# Fitting a nanobody to the toxin RelE

A methionine at the very start of the chain marks one end of the surface considered here, which runs on through a strand and neighbouring helices. The target is RelE, a bacterial addiction module toxin, and the binder is a nanobody.

Target sequence: MYQIRYRSSAAKMLQRMPNNIAKTVVRKINQLAENPYAPNNNVTRLTGERGYRLRVGDWRVLYEIHDDTVIIEIVKIGPRGGVYR

Starting nanobody: EVQLQASGGGLVQPGGSLRLSCAASGITSIFLQSSWYRQAPGKQREVVATINSDGKASYQDSVEGRFTISRDMAKNTVYLQMNSLKPEDTAVYFCNAQYLDNGYKEYWGQGTQVTVSS

Co-folded model of the target and the binder:
């Protein structure tokens, strides 16, 4: 099982969104930890090897998988169209 | 500020049982996940068990079936029930917890020694 780590920007976005939405986003992120490579229609591998994108309703989660340390790092969370730097 | 207090370690014979506790105190917000780690002398610290905010647990292969992680949400306490203990389970055990509390925060408890010896 992978450990989940959040960057400060992702954590800040979770605190700004409505509580019920934040709980849903956290729940969907937790599902990645068992096998982040399992088939998932809501996951897209990003061009350029930087990571992955998880869709949760109108929200997008950018994350990276660190297999050597068994960590999934949540890089950024944002609304549809606004998650990219 | 959240503080984690780990307890329940001790000396036990092979085949014995121990229950570790990790009590959180202070102001807590959204619980994200908690884990038990262990570190034997001369070895790297390794994750033993994890429980997330949905109550889903996962285990290192070597302890699966023998250890059970659980959480009492009312007491903000995470437990590790360790059954069928073996000498190779001897280590200092550390609890870890992640909270969303004015930003992402990760907390560590003090180590508690578990010794399995005949």
């Amino acid at each position: 099982m992978y450990q989940i780590r959040y960057r400060s920007s992702a954590a800040k976005m979770l605190q700004r969104m409505p509580n019920n939405i934040a709980k849903t986003v956290v729940r969907k992120i937790n599902q990645l930890a068992e096998n982040p490579y399992a088939p998932n229609n809501n996951v897209t591998r990003l061009t350029g090897e930087r990571g992955y994108r998880l869709r949760v309703g109108d929200w997008r989660v950018l994350y990276e998988i660190h297999d050597d340390t068994v960590i999934i790092e949540i890089v950024k969370i944002g609304p549809r169209g606004g998650v990219y730097r | 500020e959240v503080q984690l207090q780990a307890s329940g370690g001790g000396l036990v014979q092979p085949g014995g049982s121990l229950r570790l506790s990790c009590a959180a105190s202070g102001i807590t917000s959204i619980f994200l996940q908690s884990s038990w780690y262990r570190q034997a002398p001369g070895k790297q610290r390794e994750v033993v068990a994890t429980i997330n905010s949905d109550g889903k647990a996962s285990y290192q292969d070597s302890v699966e079936g023998r250890f059970t992680i659980s959480r009492d949400m009312a007491k903000n306490t995470v437990y590790l029930q360790m059954n069928s203990l073996k000498p190779e389970d001897t280590a200092v055990y550390f609890c870890n917890a992640q909270y969303l509390d004015n930003g992402y925060k990760e907390y560590w408890g003090q180590g508690t020694q578990v010794t399995v010896s005949s």

All structures, and all verdicts on whether binding rises, falls or holds steady, are computed rather than measured. Numbering is sequential along each chain and follows no antibody scheme. Residues belong to the nanobody unless marked as the target's, and CDR1, CDR2 and CDR3 are its variable loops. Each mutant is made from and compared with the working design, the best sequence so far.

## Gln33→Ser + Leu100→Asn + Gly103→Tyr

Q: The starting nanobody cannot be placed reliably on RelE, so its contacts are unknown. What follows from shortening Gln33 in CDR1 while making Leu100 polar and Gly103 aromatic in CDR3?

A: Predicted affinity is lower, and the starting sequence stays. The mutant cannot be placed either, so no contact explains the loss.

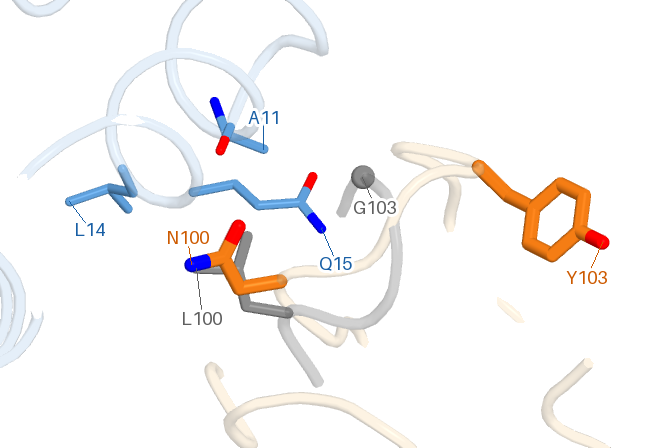
Leu100→Asn and Gly103→Tyr, with old side chains in gray, new ones in orange, and target Ala11, Leu14 and Gln15 in blue. Only one of the repeated predictions is pictured each time, with dashes for its possible hydrogen bonds; some don't hold up in repeat predictions, and the text doesn't count them.

## Asp54→Leu

Q: Asp54 in CDR2 has no known partner. What happens when a hydrophobic leucine of similar size replaces it?

A: Predicted binding is reduced, so aspartate remains. The position may prefer an acidic or polar group, though there is no dependable model of the complex to show why.

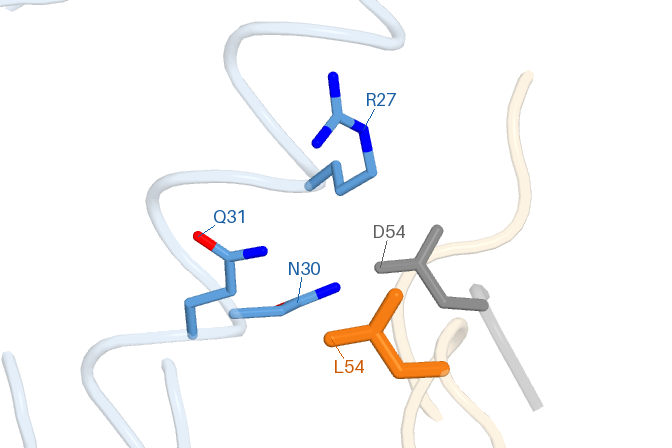
Asp54→Leu with target Arg27, Asn30 and Gln31.

## Leu32→Pro + Ser53→Gly + Ser58→Ala

Q: Proline restricts the CDR1 backbone, and two CDR2 serines lose their hydroxyls, all at positions with unknown contacts. How does the mutant fare?

A: Predicted affinity decreases, and the set is dropped. Placement remains uncertain, and the three effects cannot be separated.

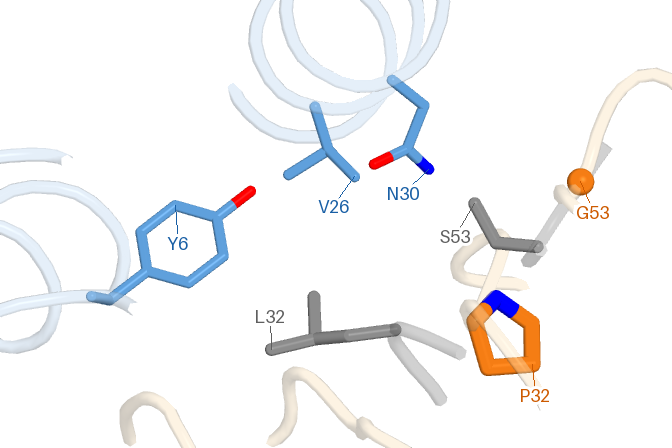
Leu32→Pro and Ser53→Gly with target Tyr6, Val26 and Asn30.

## Ile30→His + Tyr104→Trp + Glu106→Arg

Q: None of these residues has an established partner. What comes of a more polar residue in CDR1, plus a larger ring and a charge reversal in CDR3?

A: The mutant has lower predicted affinity and is set aside. It finds no convincing orientation, leaving the cause open.

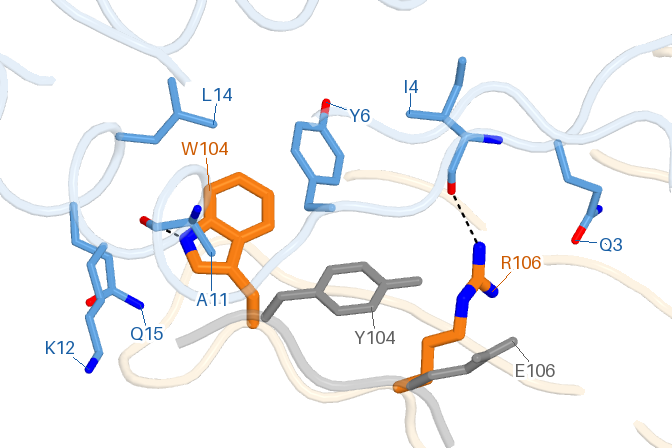
Tyr104→Trp and Glu106→Arg with target residues including Gln3, Tyr6, Ala11 and Gln15.

## Lys56→His

Q: Lys56 in CDR2, its contacts also unknown, exchanges a long, positive side chain for a mostly neutral ring. Does it matter?

A: Predicted binding is essentially unchanged, and lysine stays. With neither complex well defined, this says little about the value of the charge.

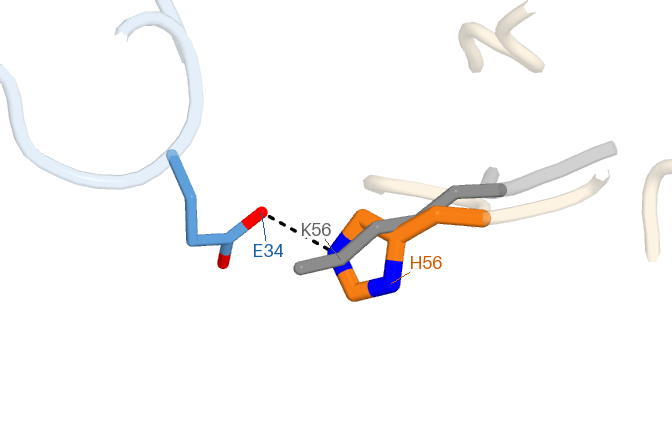
Lys56→His with target Glu34.

## Asp54→Tyr + Lys56→Ile + Ser58→Gly

Q: At positions without assigned contacts, CDR2 trades two charges for aromatic and branched side chains and loses a serine. What is the effect?

A: Predicted affinity decreases, and nothing is carried forward. Losing the acid at 54 may contribute, as with leucine, but the complex is unresolved and the other substitutions could be responsible.

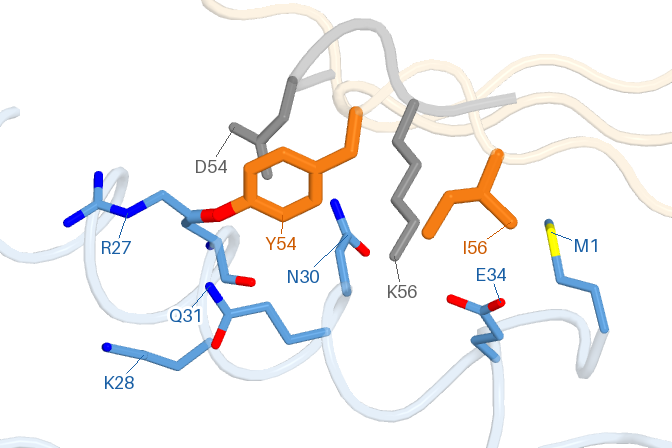
Asp54→Tyr and Lys56→Ile with target residues including Arg27, Asn30 and Glu34.

## Asn52→Glu

Q: Asn52 in CDR2 has no defined partner so far. What if its neutral amide becomes a longer, negative side chain?

A: Predicted binding is reduced, and asparagine is retained. Length or charge could be unwelcome here, but no reliable contacts distinguish the two.

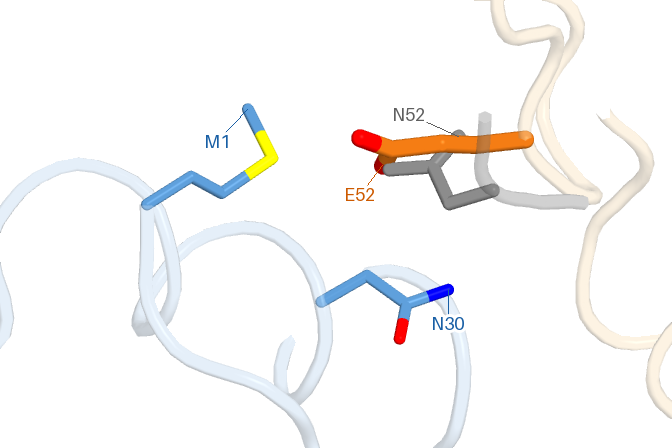
Asn52→Glu with target Met1 and Asn30.

## Asp54→Glu + Tyr104→Lys + Lys105→Arg

Q: Again the old contacts are unknown. What happens when the CDR2 acid lengthens, and CDR3 swaps a ring for lysine and a lysine for arginine?

A: Predicted affinity is far higher, and this becomes the working design. The nanobody now takes a definite position. Glu54 lies against target Arg27, while Arg105 hydrogen-bonds to the backbone of target Tyr6 and rests on target Ala11. Lys104 has no consistent partner.

Glutamate's extra reach may suit the positive target arginine, and the guanidinium of Arg105 offers more hydrogen-bonding options than lysine's amine. Both are plausible contributors, but no substitution is tested alone here.

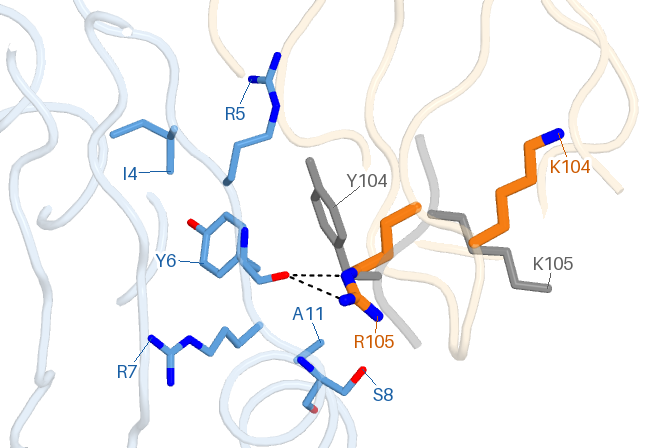
Lys105→Arg and Tyr104→Lys with target Ile4 through Ser8 and Ala11.

## Ser35→Asn

Q: Ser35 in CDR1 hydrogen-bonds to Gln3 on the target's strand. How does a larger polar residue do in its place?

A: Predicted affinity decreases sharply, so serine stays. The complex loses its defined arrangement. Probably the small hydroxyl fits a space where an amide is too bulky or badly angled.

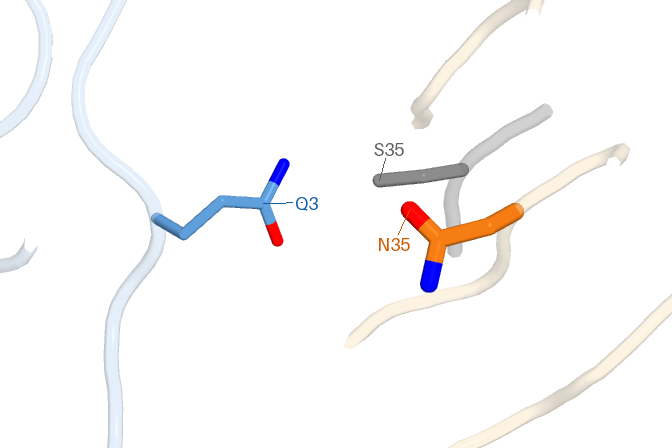
Ser35→Asn with target Gln3.

## Leu32→Ser + Leu100→Val + Arg105→Asp

Q: Leu32 sits against target Tyr6 and Val26. Leu100 covers target Ala11, Leu14 and Gln15, its backbone hydrogen-bonding to that glutamine, and Arg105 engages target Tyr6 and Ala11. What if both leucines shrink and the charge reverses?

A: Predicted binding is greatly reduced, and the mutant is discarded. No reliable placement survives. Lost hydrophobic packing and aspartate's inability to replace arginine as a hydrogen-bond donor may both contribute.

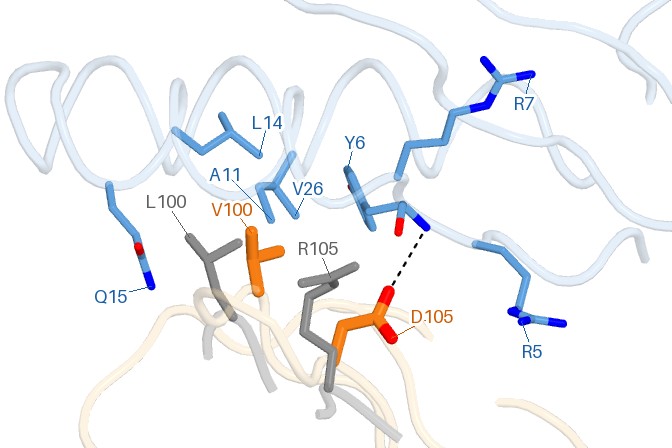
Leu100→Val and Arg105→Asp with target residues including Tyr6, Ala11, Leu14 and Gln15.

## Tyr59→Arg

Q: Tyr59 in CDR2 only grazes target Met1. What does a positive side chain do here?

A: Predicted affinity is about the same, and tyrosine is kept. Arg59 makes no lasting contact, suggesting that this position lies at the margin of the interface.

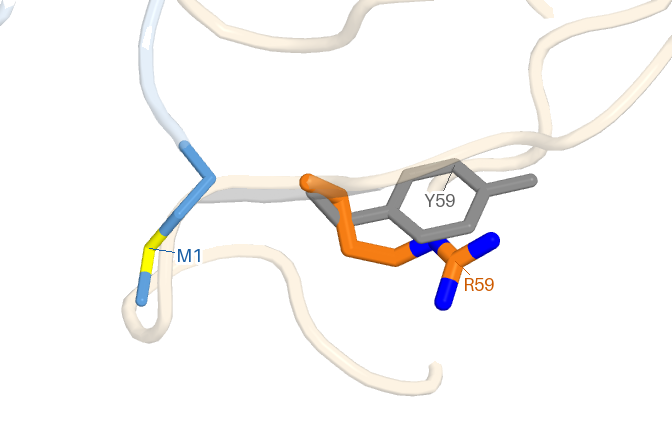
Tyr59→Arg with target Met1.

## Ile30→Tyr

Q: Ile30 in CDR1 lightly brushes Asn19, Ala22 and Lys23 on a target helix. What does an aromatic side chain do here?

A: Predicted affinity increases, and Tyr30 joins the working design. It settles against target Lys23. A lysine has a long hydrocarbon stem beneath its charge, which the ring probably reaches better than the shorter, branched isoleucine.

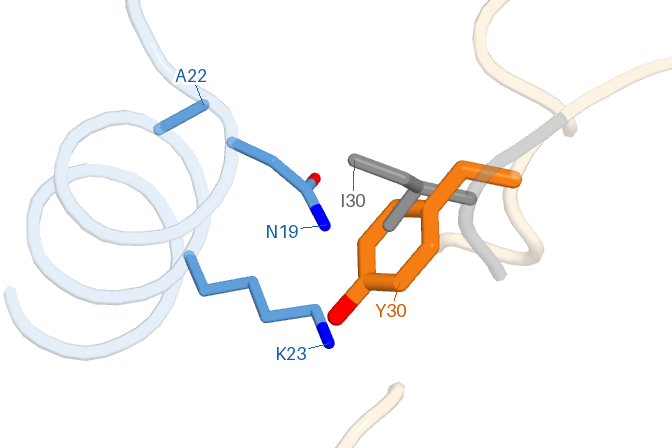
Ile30→Tyr with target Asn19, Ala22 and Lys23.

## Arg105→Phe

Q: In this working design, Arg105 hydrogen-bonds to target Ser8 and the target Tyr6 backbone, and lies against target Ser8 and Ala11. How does a nonpolar ring compare?

A: Predicted affinity is lower, so arginine remains. Phe105 contacts target Tyr6, Ala11, Leu14 and Gln15, and the interface shifts. Framework Val47 moves from target Met1 to target Gln3, Leu100 reaches target Ala22, and the Asp101 backbone hydrogen-bonds to target Gln15. Meanwhile Leu32 loses target Tyr6, and Gln33 loses its hydrogen bond to target Gln3. The new packing apparently fails to repay the lost polar bonds and the rearrangement.

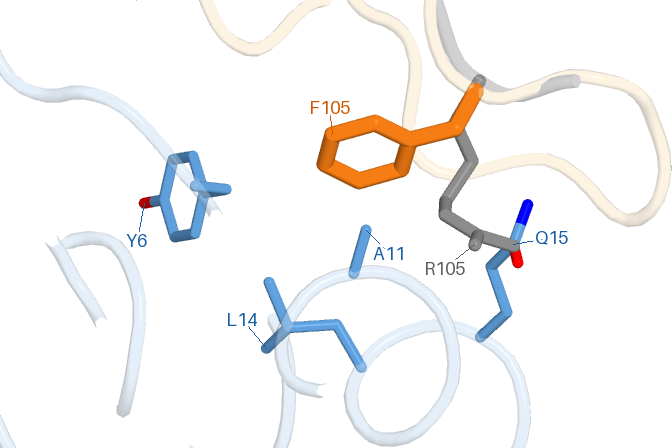
Arg105→Phe, with the old binder overlaid on the new pose, alongside target Tyr6, Ala11, Leu14 and Gln15.

## Tyr30→Met + Ser53→Gly + Ser58→Met

Q: Tyr30 rests on target Lys23, Ser53 hydrogen-bonds to target Asn30, and Ser58 touches target Met1. What comes of two flexible methionines and a glycine?

A: Predicted binding is improved, and all three enter the working design. Met30 keeps the contact with target Lys23, Gly53 only skims target Asn30, and Met58 spans target Met1, Ala33 and Glu34. That broader packing may outweigh the lost hydrogen bond, although the gain belongs to the set as a whole.

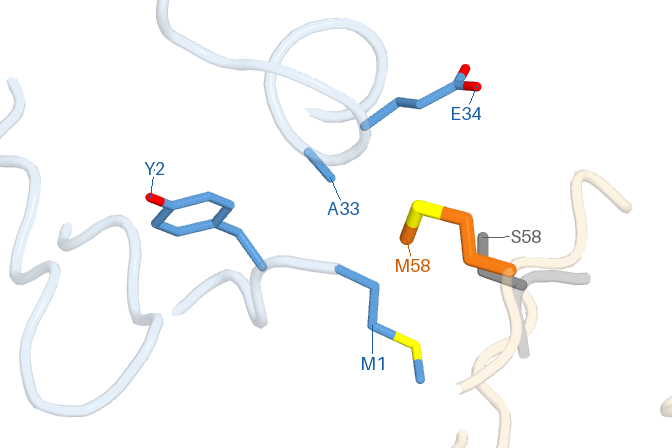
Ser58→Met with target Met1, Tyr2, Ala33 and Glu34.

## Asn52→Val + Met58→Leu + Gln98→Arg

Q: Asn52 lies against target Asn30, Met58 covers target Met1, Ala33 and Glu34, and Gln98 in CDR3 hydrogen-bonds to the target Ile4 backbone. What comes of two branched side chains and an arginine?

A: Predicted affinity is much lower, and the working design stands. The mutant has no clear placement. Arginine might crowd the target's strand, or branching might spoil the CDR2 fit, but these possibilities cannot be separated.

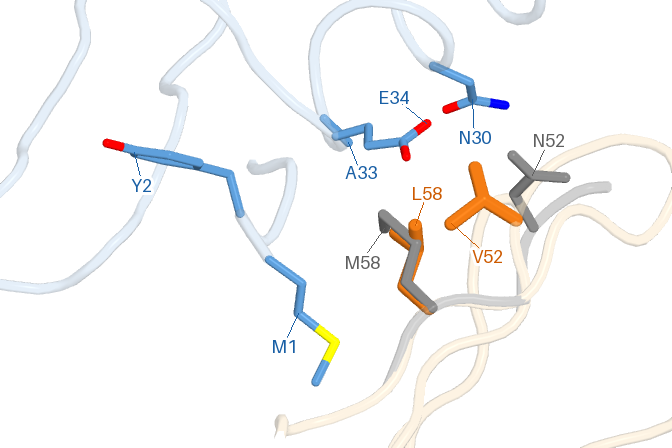
Met58→Leu and Asn52→Val, with the mutant overlaid on the earlier design's pose, alongside target Met1, Tyr2, Asn30, Ala33 and Glu34.

## Glu54→Lys + Arg105→Asn + Glu106→Val

Q: Glu54 touches target Arg27 and hydrogen-bonds to target Asn30. Arg105 engages target Tyr6 and Ala11, and Glu106 forms a salt bridge with target Arg5. What if the first charge reverses and the other two disappear?

A: Predicted affinity decreases steeply, and none is adopted. The complex is no longer well defined. Repulsion from target Arg27, shorter reach at 105 and the missing salt bridge are all possible causes.

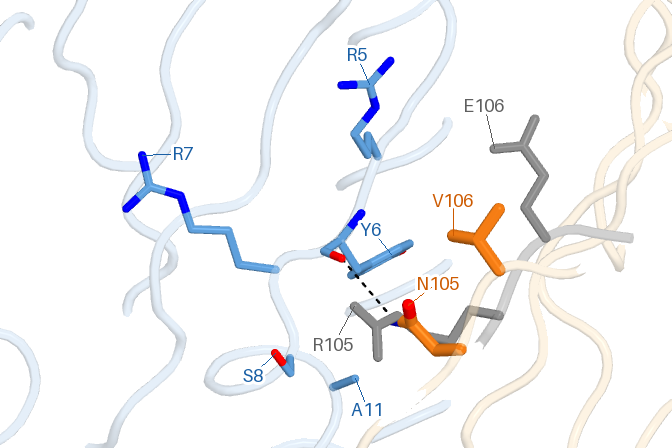
Arg105→Asn and Glu106→Val with target Arg5, Tyr6, Arg7, Ser8 and Ala11.

## What RelE asks of a binder

The best design overall carries Ile30→Met + Ser53→Gly + Asp54→Glu + Ser58→Met + Tyr104→Lys + Lys105→Arg. Its predicted affinity is far higher than the starting nanobody's, and its interface is modelled with confidence.

Final nanobody: EVQLQASGGGLVQPGGSLRLSCAASGITSMFLQSSWYRQAPGKQREVVATINGEGKAMYQDSVEGRFTISRDMAKNTVYLQMNSLKPEDTAVYFCNAQYLDNGKREYWGQGTQVTVSS

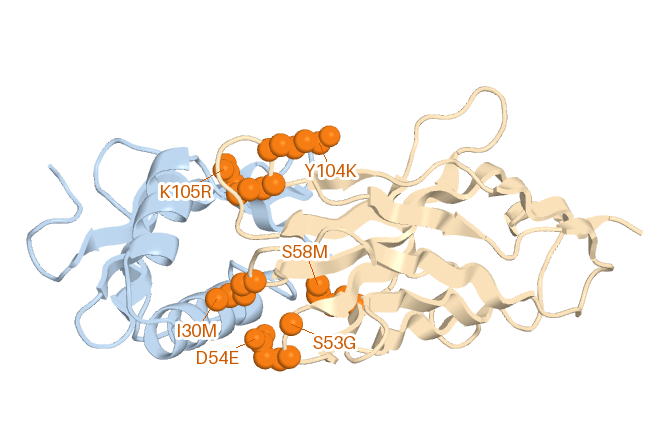
The whole final complex, with the target in pale blue, the binder in pale orange and side chains that differ from the start as orange spheres.

Along the target's strand, the predictions favor well-fitted polar groups. Gln33, Ser35 and Thr50 hydrogen-bond to target Gln3. Gln33 and Gln98 bond to the target's backbone at Ile4, and Arg105 does so at target Tyr6. Tyr37 and the acidic Glu106 engage target Arg5. Single substitutions support a small serine at 35 and arginine over phenylalanine at 105.

Around the strand, they favor hydrophobic side chains with enough reach: Leu32 on target Tyr6 and Val26, Leu100 on target Ala11, Leu14 and Gln15, methionine or tyrosine at 30 on target Lys23, and Met58 on target Met1, Ala33 and Glu34. Near target Arg27 and Asn30, they favor an acidic Glu54 and a neutral Asn52. Several of these preferences rest on combined substitutions and are correspondingly less certain.

The predictions argue against asparagine at 35, glutamate at 52, removing the acid at 54, and trading the hydrogen bonds of Arg105 for more nonpolar contact.